# Mutating a nanobody against an oomycete DUF5753 protein

The starting design is a 126-residue nanobody (VHH) that sits across several helices and an exposed strand of its target, a DUF5753 domain-containing protein from Oomycota.

Starting design: QVQLQESGGGLVQAGGSLTLSCAVSGLTGSRYALGWFRQAPGKEREFVAAIYSSGGLRYYTDSVKGRFTISRDNAKNTVFLQMNSLKPEDTAVYYCAAAEGTGFSGLTRKSRYDYWGQGTQVTVSS

Target: MVHYTLAGRVSSEEYAICDRLLDIMAAILPDCQITKLPSRTDRWPNDAAKLMRLYGFNLPTSSNLVISDVAIWTDTGRLLCSDVDTFSTFVGRNYGVQLDLTEAEVLLYIKANVDELRRQEQQAGDMAT

This is the structural model for those sequences.
Amino acid sequence: MVHYTLAGRVSSEEYAICDRLLDIMAAILPDCQITKLPSRTDRWPNDAAKLMRLYGFNLPTSSNLVISDVAIWTDTGRLLCSDVDTFSTFVGRNYGVQLDLTEAEVLLYIKANVDELRRQEQQAGDMAT
Amino acid sequence: QVQLQESGGGLVQAGGSLTLSCAVSGLTGSRYALGWFRQAPGKEREFVAAIYSSGGLRYYTDSVKGRFTISRDNAKNTVFLQMNSLKPEDTAVYYCAAAEGTGFSGLTRKSRYDYWGQGTQVTVSS
């Protein structure tokens, strides 16, 4: 059994595509677990920095700011990849996963992910008050 | 030096099929996207399809998804565009293009692509 965690900027195309790839992978692998940690665009640099400190892995940076939109790691805490091309290559080679997309489909995935994060944040805020 | 050479264009009846090929040479990295664009007379060059070097992701414009298939020969740097159910509105010069680097963002935009072929004419008669 392997546990995959995806973290990233929820409004990015890279997060949306990696999220879709993980869902496909989970549908065909009986012992795959997935955790998703979406971040708002304004929070992602801070959240990414926390992940690098917590797990000790490196993400691409410029002037000490994370420039990748995603991070994917396994239950070992070791970074698997930080971009769609590397992740799609990995799932294609190891699991035969392939994904056909249009720009309209990616925009729909982004909207769904952003809306879901907003709902979760509203629910958490309601409980805190 | 990166070179791209298209082939396989021609005249075909509506409803017909055609396969375009693009031979790619001179790419030194393993991380790149290969794509097809087309330009009809009097129009801007527009995105058709793209594939990453390892072939796990394929990107299509809405109007061709389900009719066109982009594929790649993993042993060679050759990309193909299988065009089925062709329509007169598919008539255009088709260009092969290559984009170095990582990331899926912007693959539908011609400015993302660093290298271009000279084009091959596809004409679909009604």

Every complex described here is modelled, and every binding outcome is a prediction rather than a measurement. Numbering runs sequentially along each chain, and residues belong to the nanobody unless marked as the target's.

CDR2 pairs with the target strand: Gly56, Arg58 and framework residue Tyr60 make backbone hydrogen bonds to target Leu99 and Leu101. Leu57 and CDR3's Phe104 cover a hydrophobic patch around target Ile17. Arg31 in CDR1, together with Tyr52 and Ser54 in CDR2, faces a largely polar stretch from target Asp83 to Thr89. Each mutant is made from, and compared with, the best design so far, called the template.

## 1. Position 103

Mutating glycine 103 to arginine in CDR3 is predicted to be beneficial. Both residues only graze target Glu14, so direct contacts do not explain the gain, though a positive charge may suit this acidic neighbourhood. Elsewhere, Asp62 gains a hydrogen bond to the backbone of target Ala104, and the Ser105 backbone gains one to target Glu14. This mutant becomes the template.

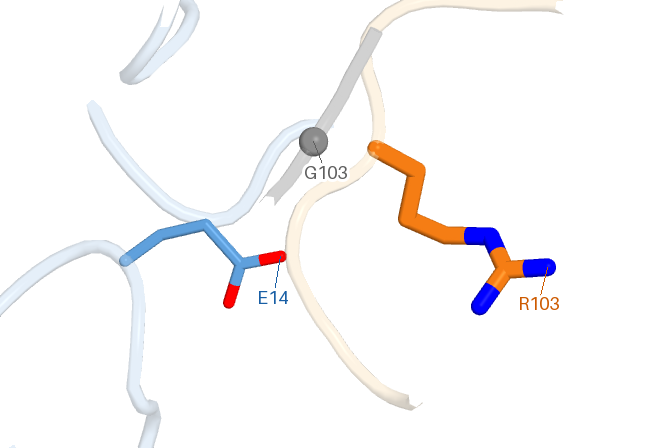
Glycine 103 to arginine beside target Glu14, with the old residue gray, the new one orange and the target blue. Here and below, any dashes link polar atoms that lie close in one sampled model; only those that persist from model to model count as bonds in the text.

## 2. Positions 52 and 55

Together, tyrosine 52 to histidine and glycine 55 to serine are predicted to be deleterious. His52 keeps the packing on target Asp85 and adds a hydrogen bond, while position 55 trades a backbone bond to target Gln98 for a hydrogen bond and packing with target Ser88. Ser54 and Tyr59 both lose packing, which may outweigh the new bonds. Neither CDR2 mutation can be singled out, and neither is kept.

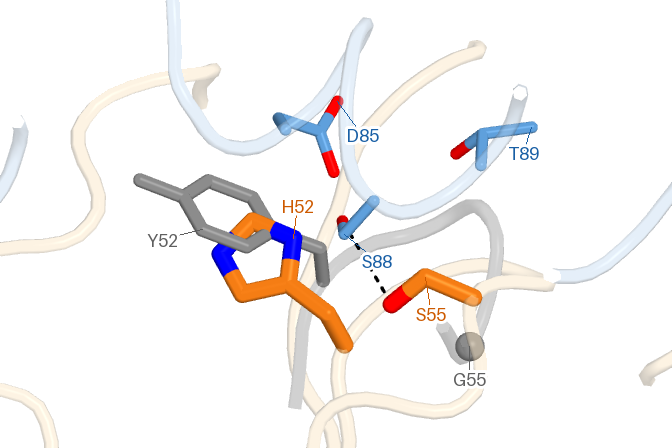
Tyrosine 52 to histidine and glycine 55 to serine, with target Asp85, Ser88 and Thr89.

## 3. Position 105

Serine 105 to glutamine, in CDR3, is predicted to be neutral. The backbone hydrogen bond to target Glu14 disappears, and glutamine merely brushes target Glu13 and Asp69. That bond therefore seems dispensable. The template is unchanged.

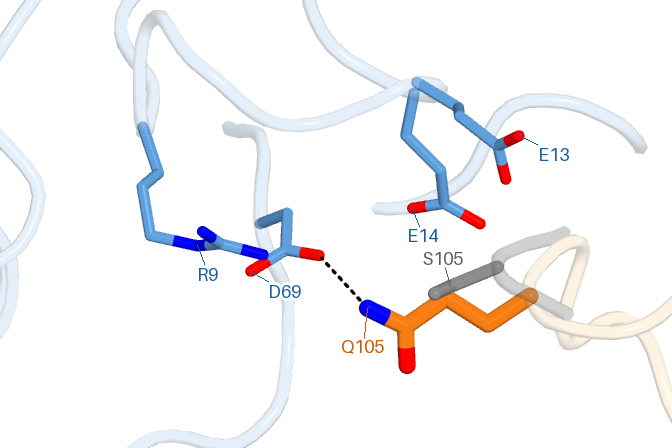
Serine 105 to glutamine, with target Arg9, Glu13, Glu14 and Asp69.

## 4. Positions 31 and 59

For arginine 31 to proline with tyrosine 59 to phenylalanine, the predicted effect is neutral. Proline gives up salt bridges to target Asp83 and Asp85 and a hydrogen bond to target Thr86. In CDR2, Phe59 lacks tyrosine's hydrogen bond to target Glu13 and packs less widely, but still rests on target Leu101 and Val106. New packing by Leu57 and Asp62 may compensate, or the lost polar contacts may be worth little. The template stays.

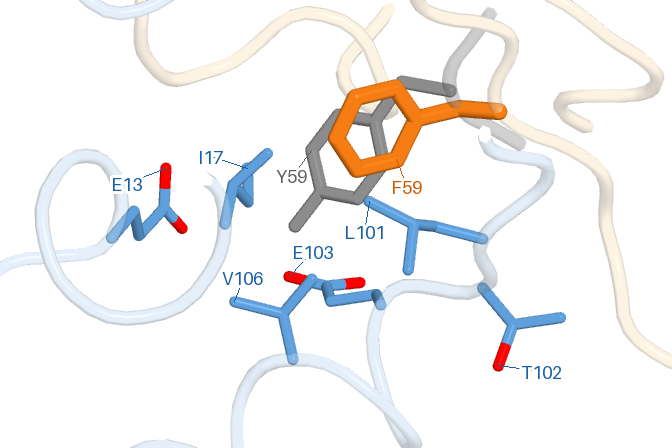
Tyrosine 59 to phenylalanine, with target Glu13, Ile17, Leu101, Thr102, Glu103 and Val106.

## 5. Position 108

Changing threonine 108 to valine in CDR3 is predicted to be neutral. Valine has a similar shape but no hydroxyl, so it keeps the packing on target Glu103 and loses the hydrogen bond to it. That bond apparently adds little, and the template retains threonine.

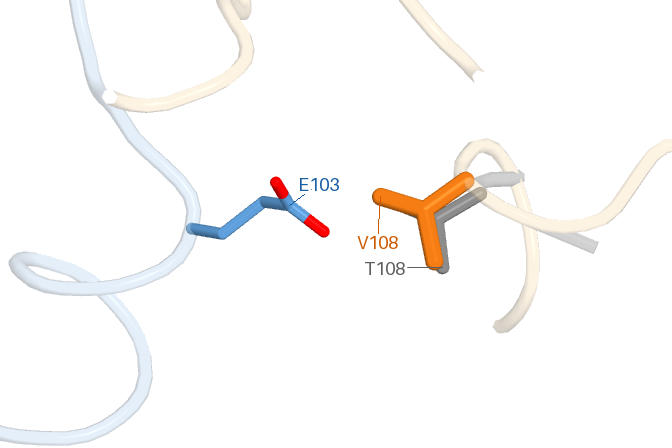
Threonine 108 to valine beside target Glu103.

## 6. Position 105

Serine 105 to phenylalanine is predicted to be deleterious. The backbone bond to target Glu14 is lost, and the ring hardly reaches target Glu13. Glutamine loses the same bond without penalty, so the likelier cost is a bulky hydrophobic group with little to lie against, or the contacts lost at Gly55, Tyr59 and Asp62. Serine stays.

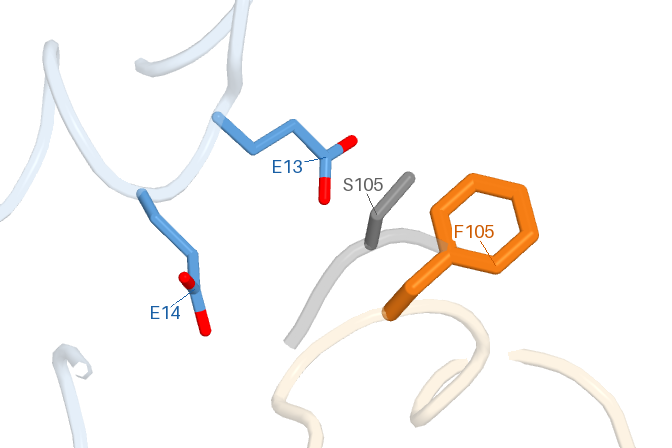
Serine 105 to phenylalanine, with target Glu13 and Glu14.

## 7. Positions 52 and 108

Combining tyrosine 52 to histidine with threonine 108 to arginine is predicted to be deleterious. Arg108 leaves target Glu103 for a salt bridge with target Glu13, while His52 scarcely meets target Asp85, where tyrosine packs. Arg31 loses its salt bridge to that aspartate, and Ser54 and Gly55 lose hydrogen bonds. One new charge pair seems unable to offset a looser CDR2, although either mutation could be responsible. Both are dropped.

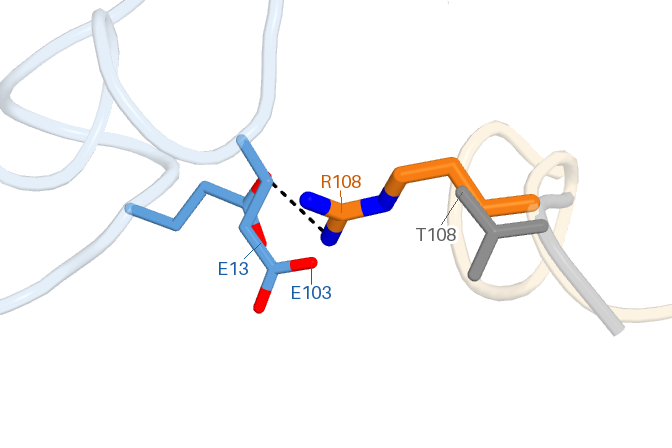
Threonine 108 to arginine, with target Glu13 and Glu103 and the old binder overlaid on the new pose.

## 8. Positions 31 and 105

Arginine 31 to tyrosine plus serine 105 to asparagine is predicted to be strongly deleterious. Tyr31 packs on target Asp85 and Thr86 and keeps a hydrogen bond to the latter, but cannot form arginine's salt bridges. Asn105 makes no lasting contact, and Ser54 and Asp62 lose hydrogen bonds. Neutral mutants also lose the salt bridges or the Ser105 backbone bond, so neither loss alone explains so large a drop. The template stands.

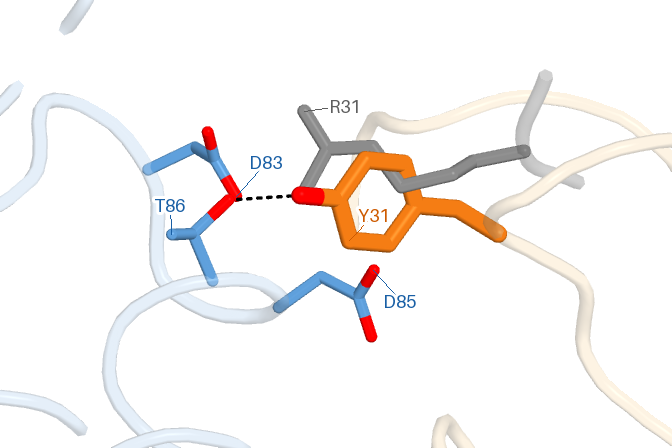
Arginine 31 to tyrosine, with target Asp83, Asp85 and Thr86.

## 9. Position 103

When arginine 103 is mutated to tyrosine, the predicted effect is deleterious. The ring finds packing on target Ile67, but the Asp62 and Ser105 hydrogen bonds that accompany arginine disappear. Arginine thus outperforms both glycine and tyrosine, perhaps through its charge or its influence on the loop, and it remains in the template.

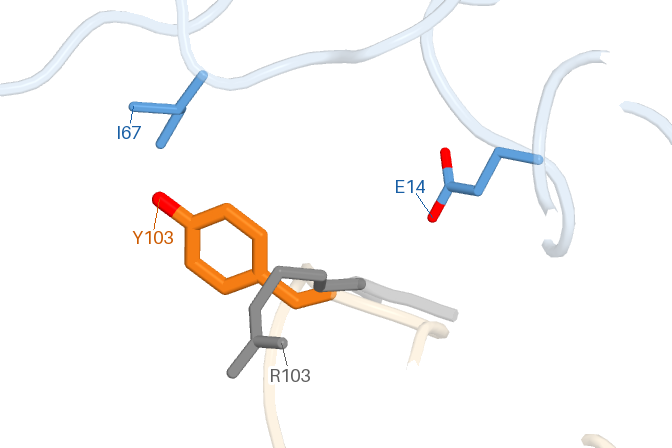
Arginine 103 to tyrosine, with target Glu14 and Ile67.

## 10. Positions 31 and 104

The pairing of arginine 31 to glycine with phenylalanine 104 to leucine is predicted to be deleterious. Gly31 loses all of arginine's contacts. Leu104 still packs on target Glu13, Glu14, Ile17 and Val84, but its backbone no longer bonds to Glu14. Since the Pro31 mutant tolerates losing arginine, the smaller side chain at 104 or glycine's flexibility may be the cause. Neither mutation is carried forward.

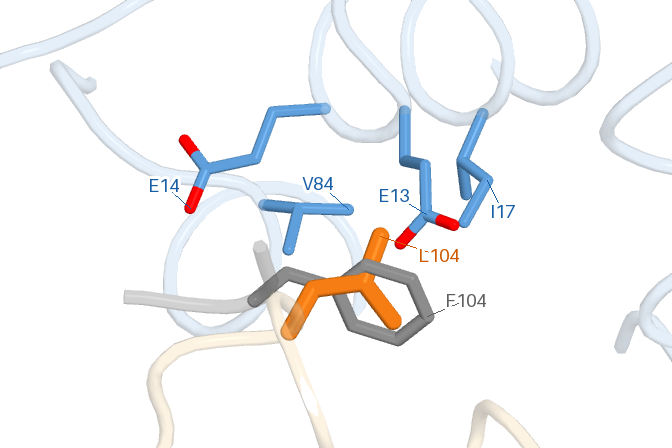
Phenylalanine 104 to leucine, with target Glu13, Glu14, Ile17 and Val84.

## 11. Position 52

Tyrosine 52 to asparagine is predicted to be beneficial. Where the ring simply leans on target Asp85, the small amide hydrogen-bonds to both target Asp85 and Ser88. The Ser53 backbone also bonds to that aspartate, and Leu57 gains target Leu21 and Val84 while releasing target Leu101. A short polar side chain seems to let CDR2 settle against the helix, despite hydrogen bonds lost at Gly55 and Asp62. This mutant is the new template.

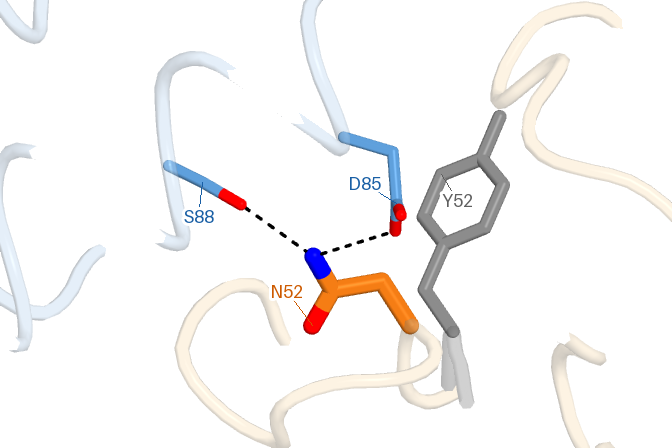
Tyrosine 52 to asparagine, with target Asp85 and Ser88.

## 12. Positions 54 and 56

Made together in CDR2, serine 54 to asparagine and glycine 56 to phenylalanine are predicted to be beneficial. Asn54 keeps serine's contacts with target Thr89 and adds hydrogen bonds to target Ser88 and the backbone of target Asp85. Phe56 preserves the backbone pairing with target Leu99 and lays its ring over target Ser88, Thr89, Gly92 and Arg93. Having no side chain, target Gly92 plausibly leaves room on the helix for a flat ring. Either mutation may supply the gain, and both enter the template.

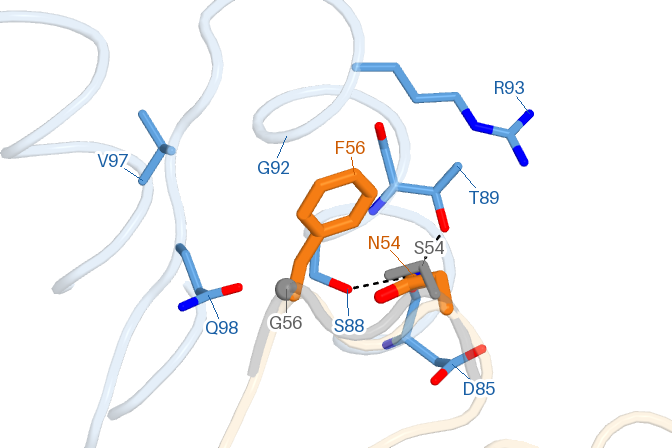
Serine 54 to asparagine and glycine 56 to phenylalanine, with target residues including Asp85, Ser88, Thr89, Gly92 and Arg93.

## 13. Position 57

The prediction for leucine 57 to isoleucine is neutral. Isoleucine still packs on target Leu21, Ser88 and Leu99 but loses target Ile17 and Val84, and Phe104 comes off target Leu101. A new backbone bond between Tyr60 and target Glu103 may balance these losses. The template keeps leucine.

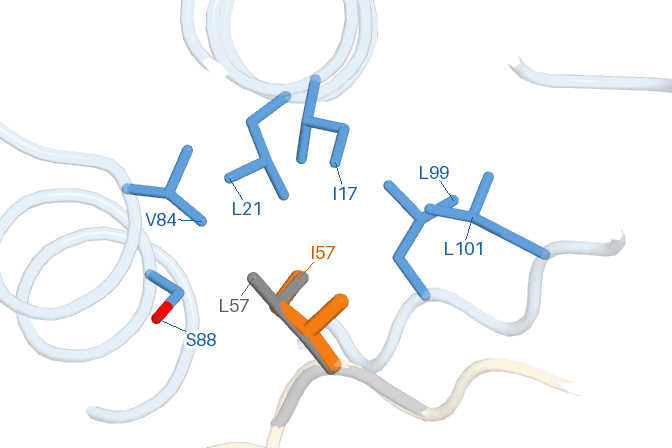
Leucine 57 to isoleucine, with target Ile17, Leu21, Val84, Ser88, Leu99 and Leu101.

## 14. Positions 58 and 102

Arginine 58 to lysine with threonine 102 to serine is predicted to be neutral. Lys58 holds the backbone bonds to target Leu99 and Leu101 and still packs on target Asp100, but loses the salt bridge there and the packing on target Gln98. In CDR3, Ser102 rests on target Asp85 as threonine does. Neither mutation is adopted.

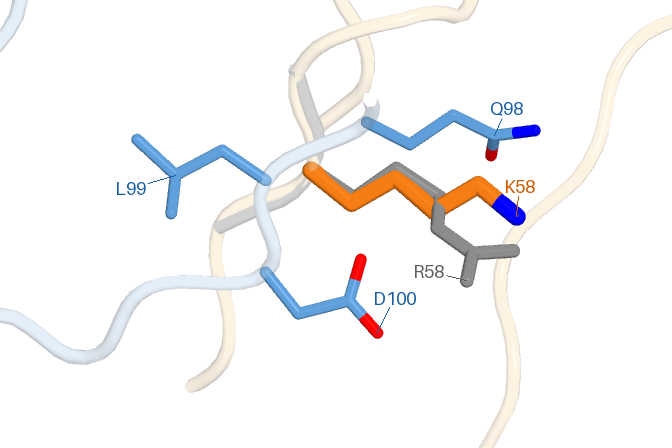
Arginine 58 to lysine in the double mutant, with target Gln98, Leu99 and Asp100.

## 15. Position 58

On its own, arginine 58 to lysine is predicted to be neutral. Again the salt bridge to target Asp100 and the packing on target Gln98 go while the strand pairing survives, suggesting that the backbone matters more here than arginine's charged tip. The template is unchanged.

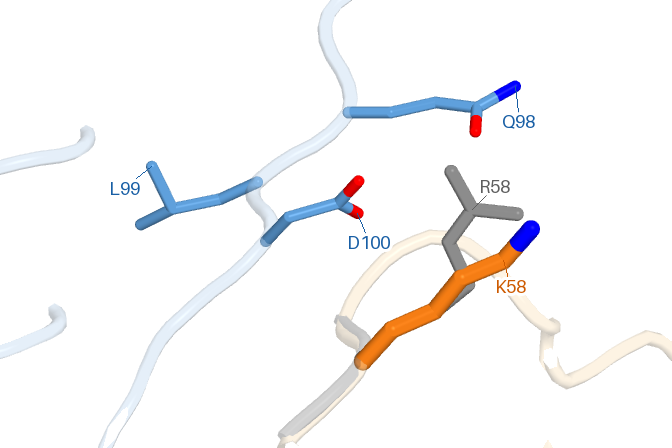
Arginine 58 to lysine alone, with target Gln98, Leu99 and Asp100.

## The final design and what the target favors

The best design is mutant 12, which carries tyrosine 52 to asparagine, serine 54 to asparagine, glycine 56 to phenylalanine and glycine 103 to arginine. Relative to the start, this set is predicted to be strongly beneficial, and the interface is modelled with confidence.

Final design: QVQLQESGGGLVQAGGSLTLSCAVSGLTGSRYALGWFRQAPGKEREFVAAINSNGFLRYYTDSVKGRFTISRDNAKNTVFLQMNSLKPEDTAVYYCAAAEGTRFSGLTRKSRYDYWGQGTQVTVSS

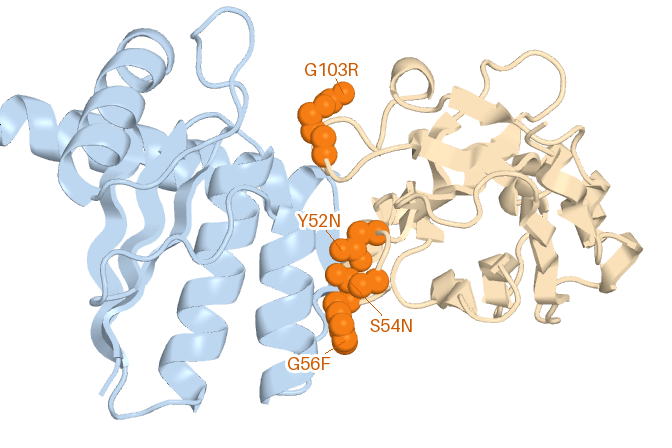
The final complex, with the target pale blue, the nanobody pale orange and the mutated side chains as orange spheres.

The predictions favor a binder whose backbone at 56, 58 and 60 pairs with target Leu99 and Leu101. Hydrophobic packing flanks this strand, with leucine or isoleucine at 57, an aromatic ring at 59 and phenylalanine at 104. Along the helix bearing target Asp85 and Ser88, they favor a small hydrogen-bonding amide at 52, and Asn54 together with the ring of Phe56. Arginine is the preferred residue of those tried at 103, near target Glu14.

The salt bridge at 58 and the hydroxyl at 108 appear optional. The predictions disfavor tyrosine at 103 and phenylalanine at 105. Histidine at 52, leucine at 104 and especially Tyr31 with Asn105 also look best avoided, although that evidence comes only from double mutants.